A lone tyrosine, the only one in its chain, sits on a strand of the target, large subunit ribosomal protein L7A from Bacillota. The binder is an antibody Fv. Every structure and every effect on binding described here comes from a computer model's judgement of the interface, not from measurement.

Target: MFNELKNHKVIGVKQTIKTLKGLCGDEEIIVYVADDAENSVLSSLLKVTEELNIEVQRVATMKELGELCGIDVGAAAALLFKQ

Starting design: VH: EVQLQQSGAELVKPGASVKLSCTASGFSISNLYLHWVKQRPEQGLEWIGRINLKRGSTKYDPKFQGKATITADTSSNTAYLQLSSLTSEDTAVYYCARLLNKNYWGQGTTLTVSS VL: DIVLTQSQKFMSTSVGDRVSVTCKASQNVLHALAWYQQKPGQSPKALIYSASYRYSGVPDRFTGSGSGTDFTLTISNVQSEDLAEYFCQQDLSRVTTFGGGTKLEIK

Structure prediction before any mutation:
């Protein structure tokens, strides 16, 4: 569960992209994506992660990713700041 | 073609310093981290640290603070590992690598510290 | 540092068998665990990321499982070319760490 990590997560494709584009330090981050999310939903995020050489980790479903994030709905993507 | 090309083997005396190199080619250089990993016989893999090739910022395992210095030349996409005050404990193969999802390893550089 | 313990330093098996290599983390690493293979005289090669996802080109006889603190790499239908040392690695923290390794011998 991401909930055990101190308050350093961002949930959702648009918020993850915004966070990635706003990074100005040397933050180390992991981007999580759900394998069952539609390509049209993820395409902009995956392009940004490739351009920025960002670690991408996968979970099987949006339901699982939502559960990891501690929310009652599915998530297609999330960003985690490494501790 | 993606490559991490490391400098050649080194034979050095205790107390000296050495500087190893690793040149990246065929990668996007935006936010590119290169990692240094030490492997002694029977000791496994030890992460030394990493550098952002473009920004020059570093992070080290505390065990290597004072022993290792990682630098970079952004114009040549080259990272360097400098090891100081060499002892027999520094005899190892040193790898540079890009880790995790985009995982590539250099060929390794053998360092031998011997009287 | 997060310590990764591979309790078996050496394992011996036969072609066609199934073998499991274990890795235990000193604290919860979620799914941020990778597996590497290092054949004699070669650089490490990545097999698994995110605990259970294979890198491209890795045979499907290599299977990763687990989450949190307990992880397993299972090699089914072991082949002679699987003679190697296997390492786990965590990437949850900024200081990444490796397990001590498990040397797999093929009889």
């Amino acid at each position: 569960m991401f909930n055990e990590l101190k308050n350093h997560k961002v949930i959702g494709v648009k918020q993850t992209i915004k966070t990635l584009k706003g990074l100005c330090g040397d933050e180390e981050i992991i981007v999580y994506v759900a394998d069952d999310a539609e390509n049209s939903v993820l395409s902009s995020l995956l392009k940004v992660t490739e351009e920025l050489n960002i670690e991408v980790q996968r979970v099987a479903t949006m339901k699982e990713l939502g559960e990891l994030c501690g929310i009652d709905v599915g998530a297609a993507a999330a960003l985690l700041f490494k501790q | 073609e993606v490559q991490l090309q490391q400098s050649g083997a080194e034979l050095v005396k205790p107390g000296a310093s050495v500087k190893l190199s690793c040149t990246a080619s065929g990668f996007s250089i935006s936010n590119l981290y290169l990692h240094w990993v030490k492997q002694r016989p029977e000791q496994g893999l030890e992460w030394i640290g990493r550098i952002n090739l473009k920004r020059g910022s570093t992070k080290y395992d505390p065990k290597f603070q004072g022993k290792a210095t990682i630098t970079a030349d952004t114009s040549s996409n080259t990272a360097y590992l400098q090891l100081s005050s060499l002892t027999s404990e520094d005899t190892a193969v040193y790898y540079c690598a890009r880790l995790l999802n985009k995982n590539y390893w250099g060929q390794g550089t053998t360092l031998t510290v011997s009287s | 540092d997060i310590v990764l313990t591979q309790s078996q330093k050496f394992m011996s098996t036969s072609v066609g068998d199934r073998v499991s290599v274990t890795c235990k983390a000193s604290q919860n690493v979620l799914h941020a665990l990778a597996w590497y293979q290092q054949k004699p005289g070669q650089s490490p090669k990545a097999l698994i990321y995110s605990a259970s996802y294979r890198y491209s080109g890795v045979p499907d006889r290599f299977t990763g499982s687990g989450s949190g603190t307990d992880f397993t790499l299972t090699i089914s239908n072991v082949q002679s070319e699987d003679l190697a040392e296997y390492f786990c690695q965590q990437d949850l923290s900024r200081v990444t760490t490796f397990g001590g390794g498990t040397k797999l011998e093929i009889k």

H: and L: mark the binder's heavy and light chains, and residues without a prefix belong to the target. Numbering runs sequentially along each chain. Each step alters the current lead, which is initially the starting design.

## Step 1: H:Asn52 and L:Asp91

If the starting design acquires H:Asn52→Leu and L:Asp91→Thr, which way does predicted binding move?

Result: Upward, and both replacements carry forward. In CDR-L3, L:Asp91 lies close to the like-charged Glu55. Threonine keeps the backbone hydrogen bond to Lys82 and adds hydrogen bonds to Glu55 and Gln57. In CDR-H2, H:Asn52 only grazes Asp26, and leucine finds no lasting contact. Relief of charge repulsion is a plausible cause, though neither replacement is tested alone.

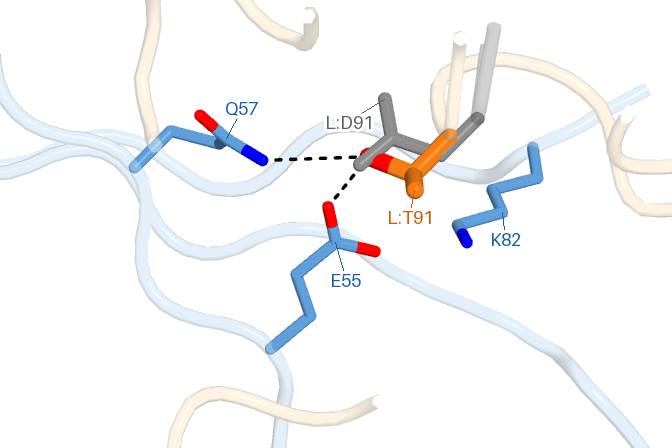
L:Asp91→Thr beside Glu55, Gln57 and Lys82, with the old side chain gray, the new one orange and target residues blue. Only one of the repeated predictions is pictured each time, with dashes for its possible hydrogen bonds; the discussion ignores those that don't recur across predictions.

## Step 2: H:Ser30

Is H:Ser30→Tyr likely to strengthen binding?

Result: Yes, the model favors it, and it joins the current lead. Neither residue holds a steady target contact from this CDR-H1 position. Neighboring H:Asn31 gains a hydrogen bond to Asn53, so the benefit may be indirect.

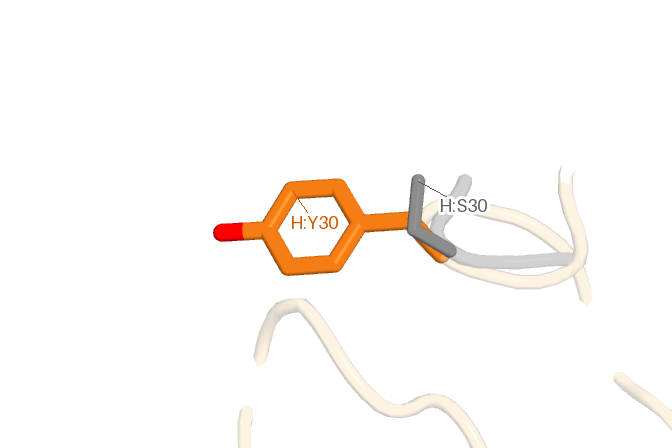
H:Ser30→Tyr, with no target residue near enough to be drawn.

## Step 3: L:Leu92

Does the L:Leu92→Gln variant gain or lose predicted affinity?

Result: It gains, and becomes the current lead. In CDR-L3, leucine only brushes Ile30, Tyr32, Leu80 and Lys82, whereas glutamine hydrogen-bonds to Tyr32. L:Leu30 also settles against Tyr32 and L:Ala32 against Gln57, although H:Asn101 loses its bond to the Val56 backbone. An amide that engages the tyrosine seems more useful than a loosely fitting hydrocarbon.

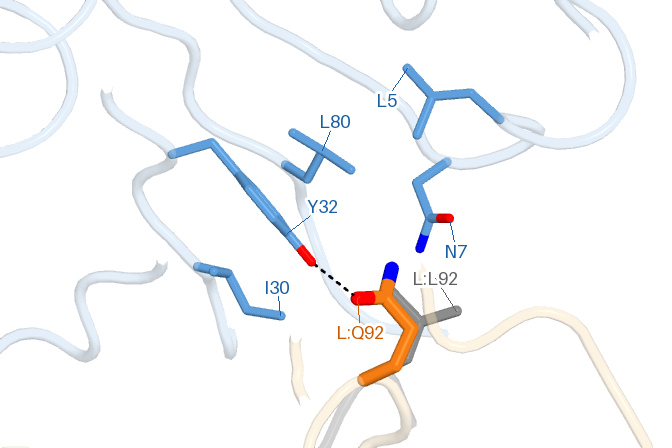
L:Leu92→Gln with Ile30, Tyr32 and Leu80 among the surrounding target residues.

## Step 4: L:Tyr49

True or false: the L:Tyr49→Lys variant would outperform the current lead in binding.

Result: False; it is predicted to fall far short, and tyrosine stays. This framework residue touches Arg58 lightly, while lysine makes no stable contact. The drop is large for so light a contact, perhaps because lysine both removes a ring and brings positive charge near the arginine.

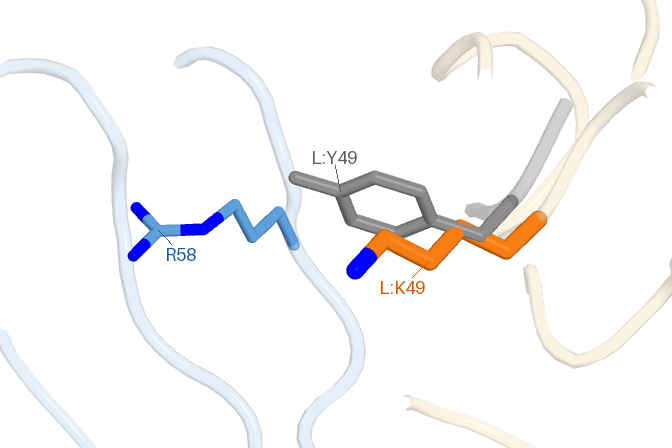
L:Tyr49→Lys next to Arg58.

## Step 5: L:Arg94

If we introduce L:Arg94→His, should we expect the binder to improve?

Result: No, expect a decline, so arginine remains. From CDR-L3, it forms salt bridges with Asp26 and Glu28, bonds to the Asp26 and Gln83 backbones, and lies against Lys82. Histidine still touches Glu28 and Gln83 but loses the salt bridges. Being shorter and mostly uncharged, it probably leaves this acidic loop without a partner it relies on in this design.

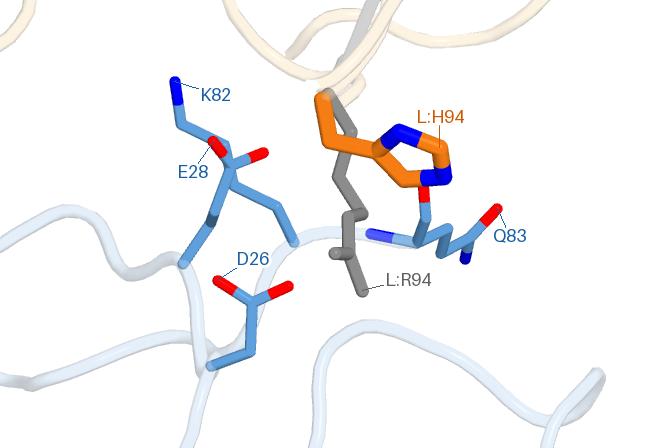
L:Arg94→His among Asp26, Glu28, Lys82 and Gln83.

## Step 6: H:Tyr33, L:His31 and L:Thr91

Do H:Tyr33→Arg, L:His31→Phe and L:Thr91→Ser together improve predicted binding?

Result: Yes, and all three enter the current lead. In CDR-H1, H:Tyr33 simply rests against Glu28; arginine keeps that contact and adds a salt bridge to Asp26 and a hydrogen bond to the Glu27 backbone. In CDR-L1, L:His31 touches Val59 and hydrogen-bonds to Glu64; phenylalanine gives up the bond but spreads across Tyr32, Val59, Glu64 and Leu68. L:Ser91 preserves threonine's bonds. Both the charge pairing and the broader nonpolar contact may help, but this step cannot divide the credit.

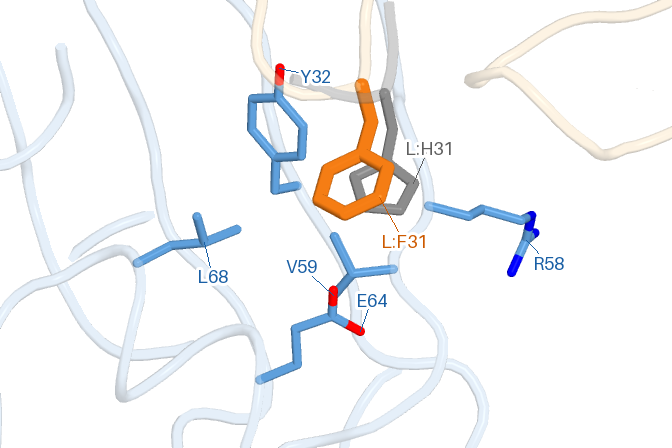
L:His31→Phe amid Tyr32, Arg58, Val59, Glu64 and Leu68.

## Step 7: H:Arg33

Suppose the current lead takes on H:Arg33→Thr: in which direction would binding move?

Result: Downward, by the model's estimate, so arginine is retained. Threonine gives up the contacts with Asp26, Glu27 and Glu28 and merely skims Asn53. H:Arg55 also loses hold of Cys24, and H:Asn31 drops a bond to Asn53. A new salt bridge from H:Lys59 to Asp26 does not make up the difference. This suggests that arginine's reach and charge matter here.

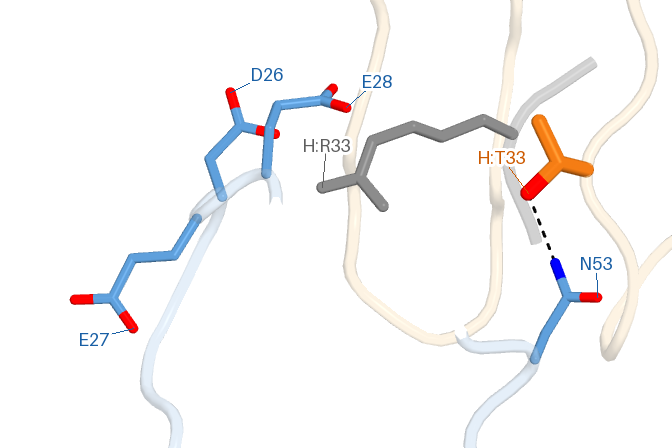
H:Arg33→Thr with Asp26, Glu27, Glu28 and Asn53.

## Step 8: H:Leu32, L:Phe31 and L:Arg94

Is the combination of H:Leu32→Phe, L:Phe31→Asn and L:Arg94→Asn likely to strengthen binding?

Result: No, it is predicted to weaken binding greatly, and none is kept. L:Asn31 trades the ring's broad contact for a hydrogen bond to the Arg58 backbone. In CDR-H1, H:Phe32 meets Asn53 as leucine does, yet the heavy chain loses bonds to Asn53, Glu27 and Cys24. L:Asn94 retains most of arginine's contacts. Uncovering the patch around Val59 and Leu68 is a reasonable suspect, but the effects cannot be separated.

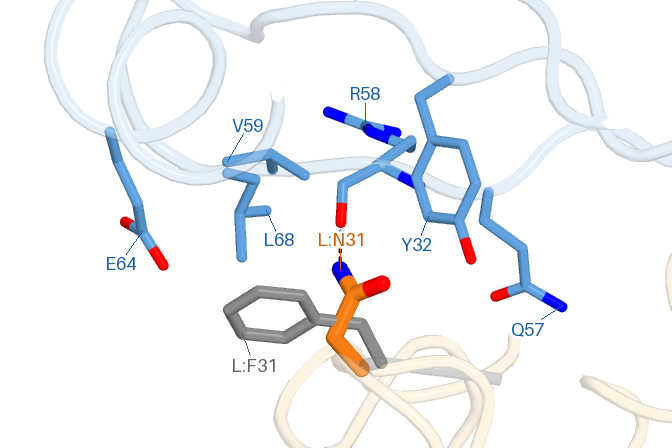
L:Phe31→Asn near Tyr32, Arg58, Val59, Glu64 and Leu68.

## Step 9: L:Arg94

With L:Arg94→Thr, is affinity expected to rise or fall?

Result: Neither; it is predicted to stay about level, and the current lead stands. Threonine touches Glu28 and bonds to the Gln83 backbone but lets go of Lys82. Meanwhile H:Lys59 gains a salt bridge to Asp26, and H:Ser57 loses its hydrogen bond there.

Unlike in step 5, L:Arg94 now has no salt bridges to lose. With H:Arg33 serving the acidic loop, its charge may have become dispensable, although histidine and threonine are never compared in the same design.

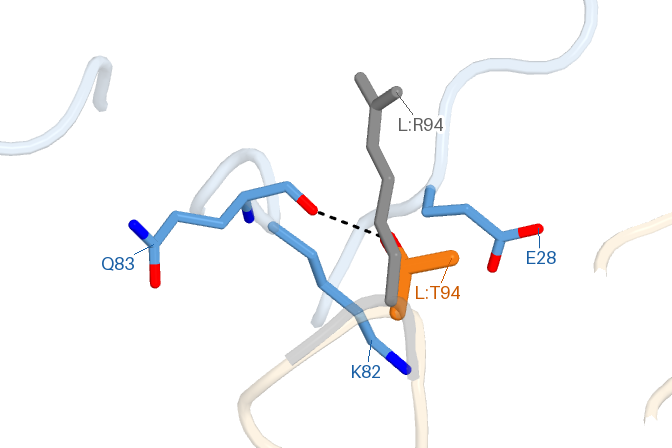
L:Arg94→Thr alongside Glu28, Lys82 and Gln83.

## Step 10: H:Leu32

True or false: H:Leu32→Tyr would give a better binder than the current lead.

Result: False; the model expects a weaker one, so leucine stays. Both side chains lie against Asn53, but the neighbors shift. H:Arg33 loses Glu27 and Glu28 and bonds to the Asn53 backbone, while H:Asn31 loses a bond to Asn53. Similar losses accompany phenylalanine in step 8, suggesting that a bulky ring here unsettles CDR-H1.

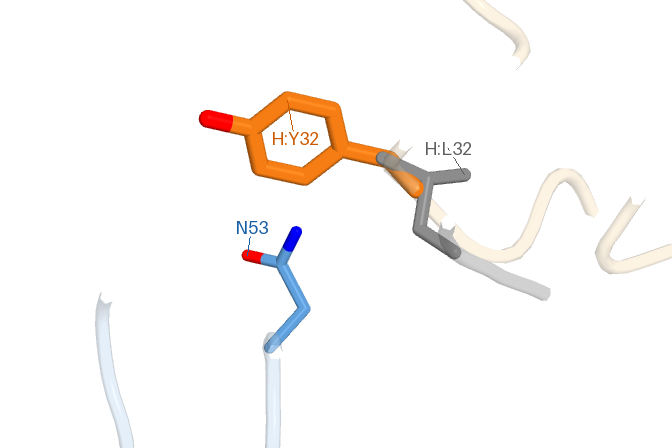
H:Leu32→Tyr against Asn53.

## Step 11: L:Tyr49

Should we expect an improvement from introducing L:Tyr49→Phe?

Result: No, expect no meaningful change, and tyrosine is kept. Either ring rests against Arg58, so the hydroxyl appears unnecessary. Together with the lysine result, this points to a preference for an uncharged aromatic face beside the arginine.

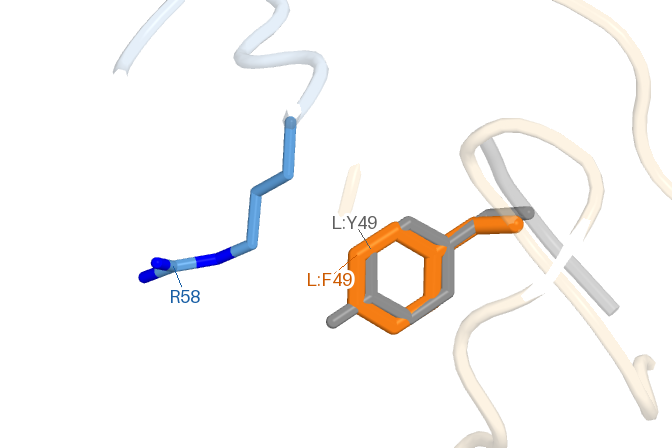
L:Tyr49→Phe beside Arg58.

## Step 12: L:Ser50

Does L:Ser50→Gly improve binding to the target?

Result: No, predicted binding gets worse, and serine remains. This CDR-L2 residue nestles against Gln57 and Arg58 and hydrogen-bonds to both. Glycine keeps only the bond from its own backbone to Gln57. Contacts from L:Phe31 to Tyr32, L:Ala32 to Gln57 and L:Tyr49 to Arg58 also disappear. The small hydroxyl side chain seems to hold the surrounding light chain against the target strand.

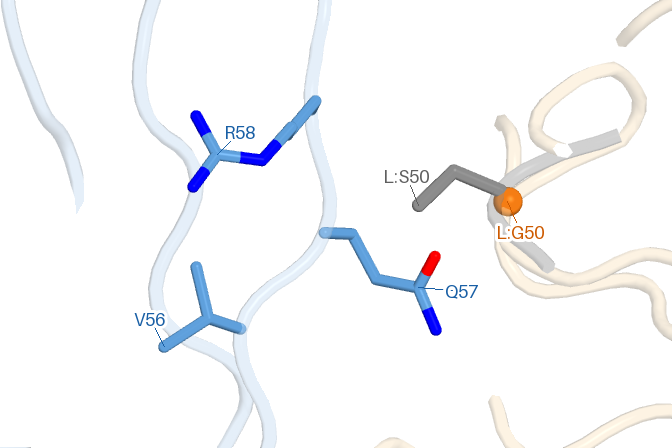
L:Ser50→Gly along Val56, Gln57 and Arg58.

## Step 13: L:Phe31

Where would binding go if the current lead acquired L:Phe31→Tyr?

Result: Probably nowhere; the prediction is about flat, and phenylalanine stays. Tyrosine still covers Val59, Glu64 and Leu68, gaining a hydrogen bond to Glu64 while losing contact with Tyr32. The two changes may offset each other, leaving either ring a suitable fit.

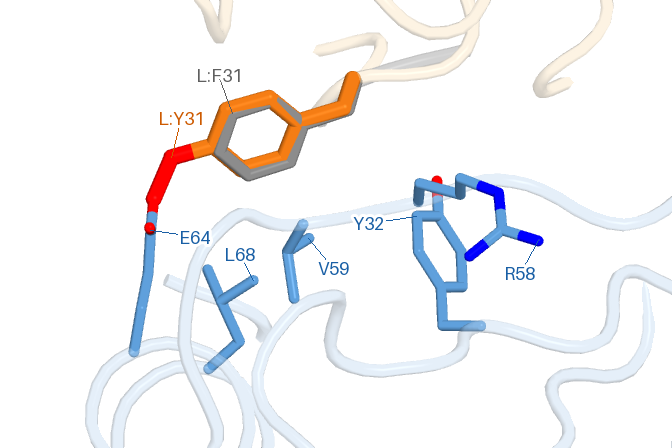
L:Phe31→Tyr facing Tyr32, Val59, Glu64 and Leu68.

## Step 14: L:Phe31 and L:Ser91

Are L:Phe31→Thr and L:Ser91→Met together likely to strengthen binding?

Result: No, the model has them weakening it, and neither carries forward. L:Thr31, like asparagine earlier, bonds to the Arg58 backbone but abandons the patch the ring covers. L:Met91 keeps the backbone bond to Lys82 but, lacking a hydroxyl, loses the bonds to Glu55 and Gln57. Either loss could account for the decline.

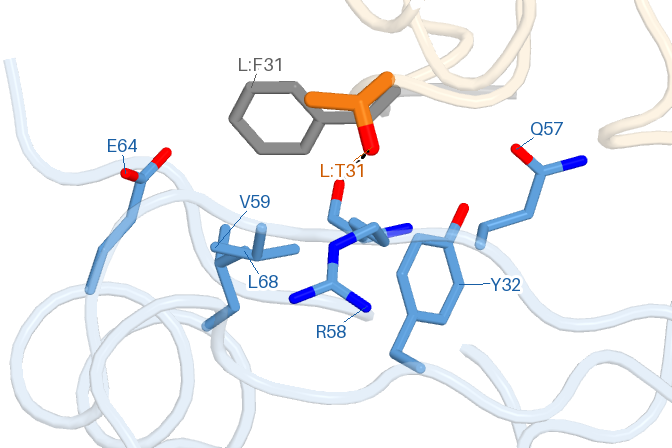
L:Phe31→Thr with Tyr32, Arg58, Val59, Glu64 and Leu68 nearby.

## Step 15: H:Asn31

Does the H:Asn31→Leu variant gain or lose affinity in the model?

Result: It loses predicted affinity, so asparagine is retained. This CDR-H1 residue hydrogen-bonds to Asn53 through both its backbone and its side chain. Leucine is similar in size but can keep only the backbone bond, which suggests that the amide itself is valuable.

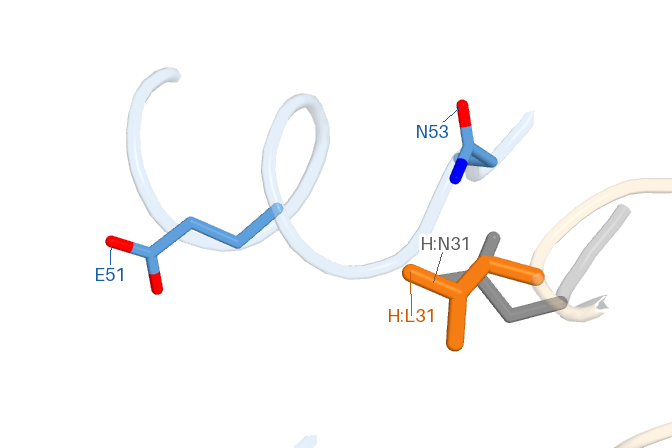
H:Asn31→Leu near Glu51 and Asn53.

## The final design

The best design overall is the one from step 6. Relative to the start, it carries H:Ser30→Tyr, H:Tyr33→Arg, H:Asn52→Leu, L:His31→Phe, L:Asp91→Ser and L:Leu92→Gln. It is predicted to bind far better than the starting design, and its interface is modelled with confidence.

Final design: VH: EVQLQQSGAELVKPGASVKLSCTASGFSIYNLRLHWVKQRPEQGLEWIGRILLKRGSTKYDPKFQGKATITADTSSNTAYLQLSSLTSEDTAVYYCARLLNKNYWGQGTTLTVSS VL: DIVLTQSQKFMSTSVGDRVSVTCKASQNVLFALAWYQQKPGQSPKALIYSASYRYSGVPDRFTGSGSGTDFTLTISNVQSEDLAEYFCQQSQSRVTTFGGGTKLEIK

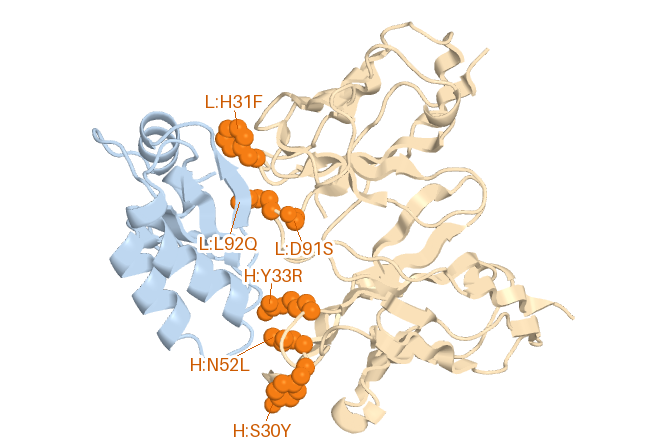
The final complex, with the target pale blue, the binder pale orange and side chains that differ from the start as orange spheres.

## What this target wants

At the acidic loop from Asp26 to Glu28, the predictions favor long, positive side chains. H:Arg33 outdoes threonine and works alongside H:Arg50, while H:Arg55 bonds to the adjoining backbone. With these present, L:94 tolerates threonine, though histidine costs predicted affinity in an earlier design. At Asn53, the model prefers the amide of H:Asn31, with leucine rather than a ring at H:32.

Along the strand from Glu55 to Arg58, the favored designs have small hydroxyl side chains: serine at L:50, and serine or threonine at L:91. Tyrosine or phenylalanine at L:49 suits Arg58, and glutamine at L:92 suits Tyr32. Either ring also serves at L:31, over Val59 and Leu68. Tyrosine at H:30 is favored without any steady contact to explain it.

The predictions argue most strongly against lysine at L:49, and also against glycine at L:50 and leucine at H:31. Aspartate or methionine at L:91 and small polar residues at L:31 look unfavorable too, though that evidence comes only from combined replacements.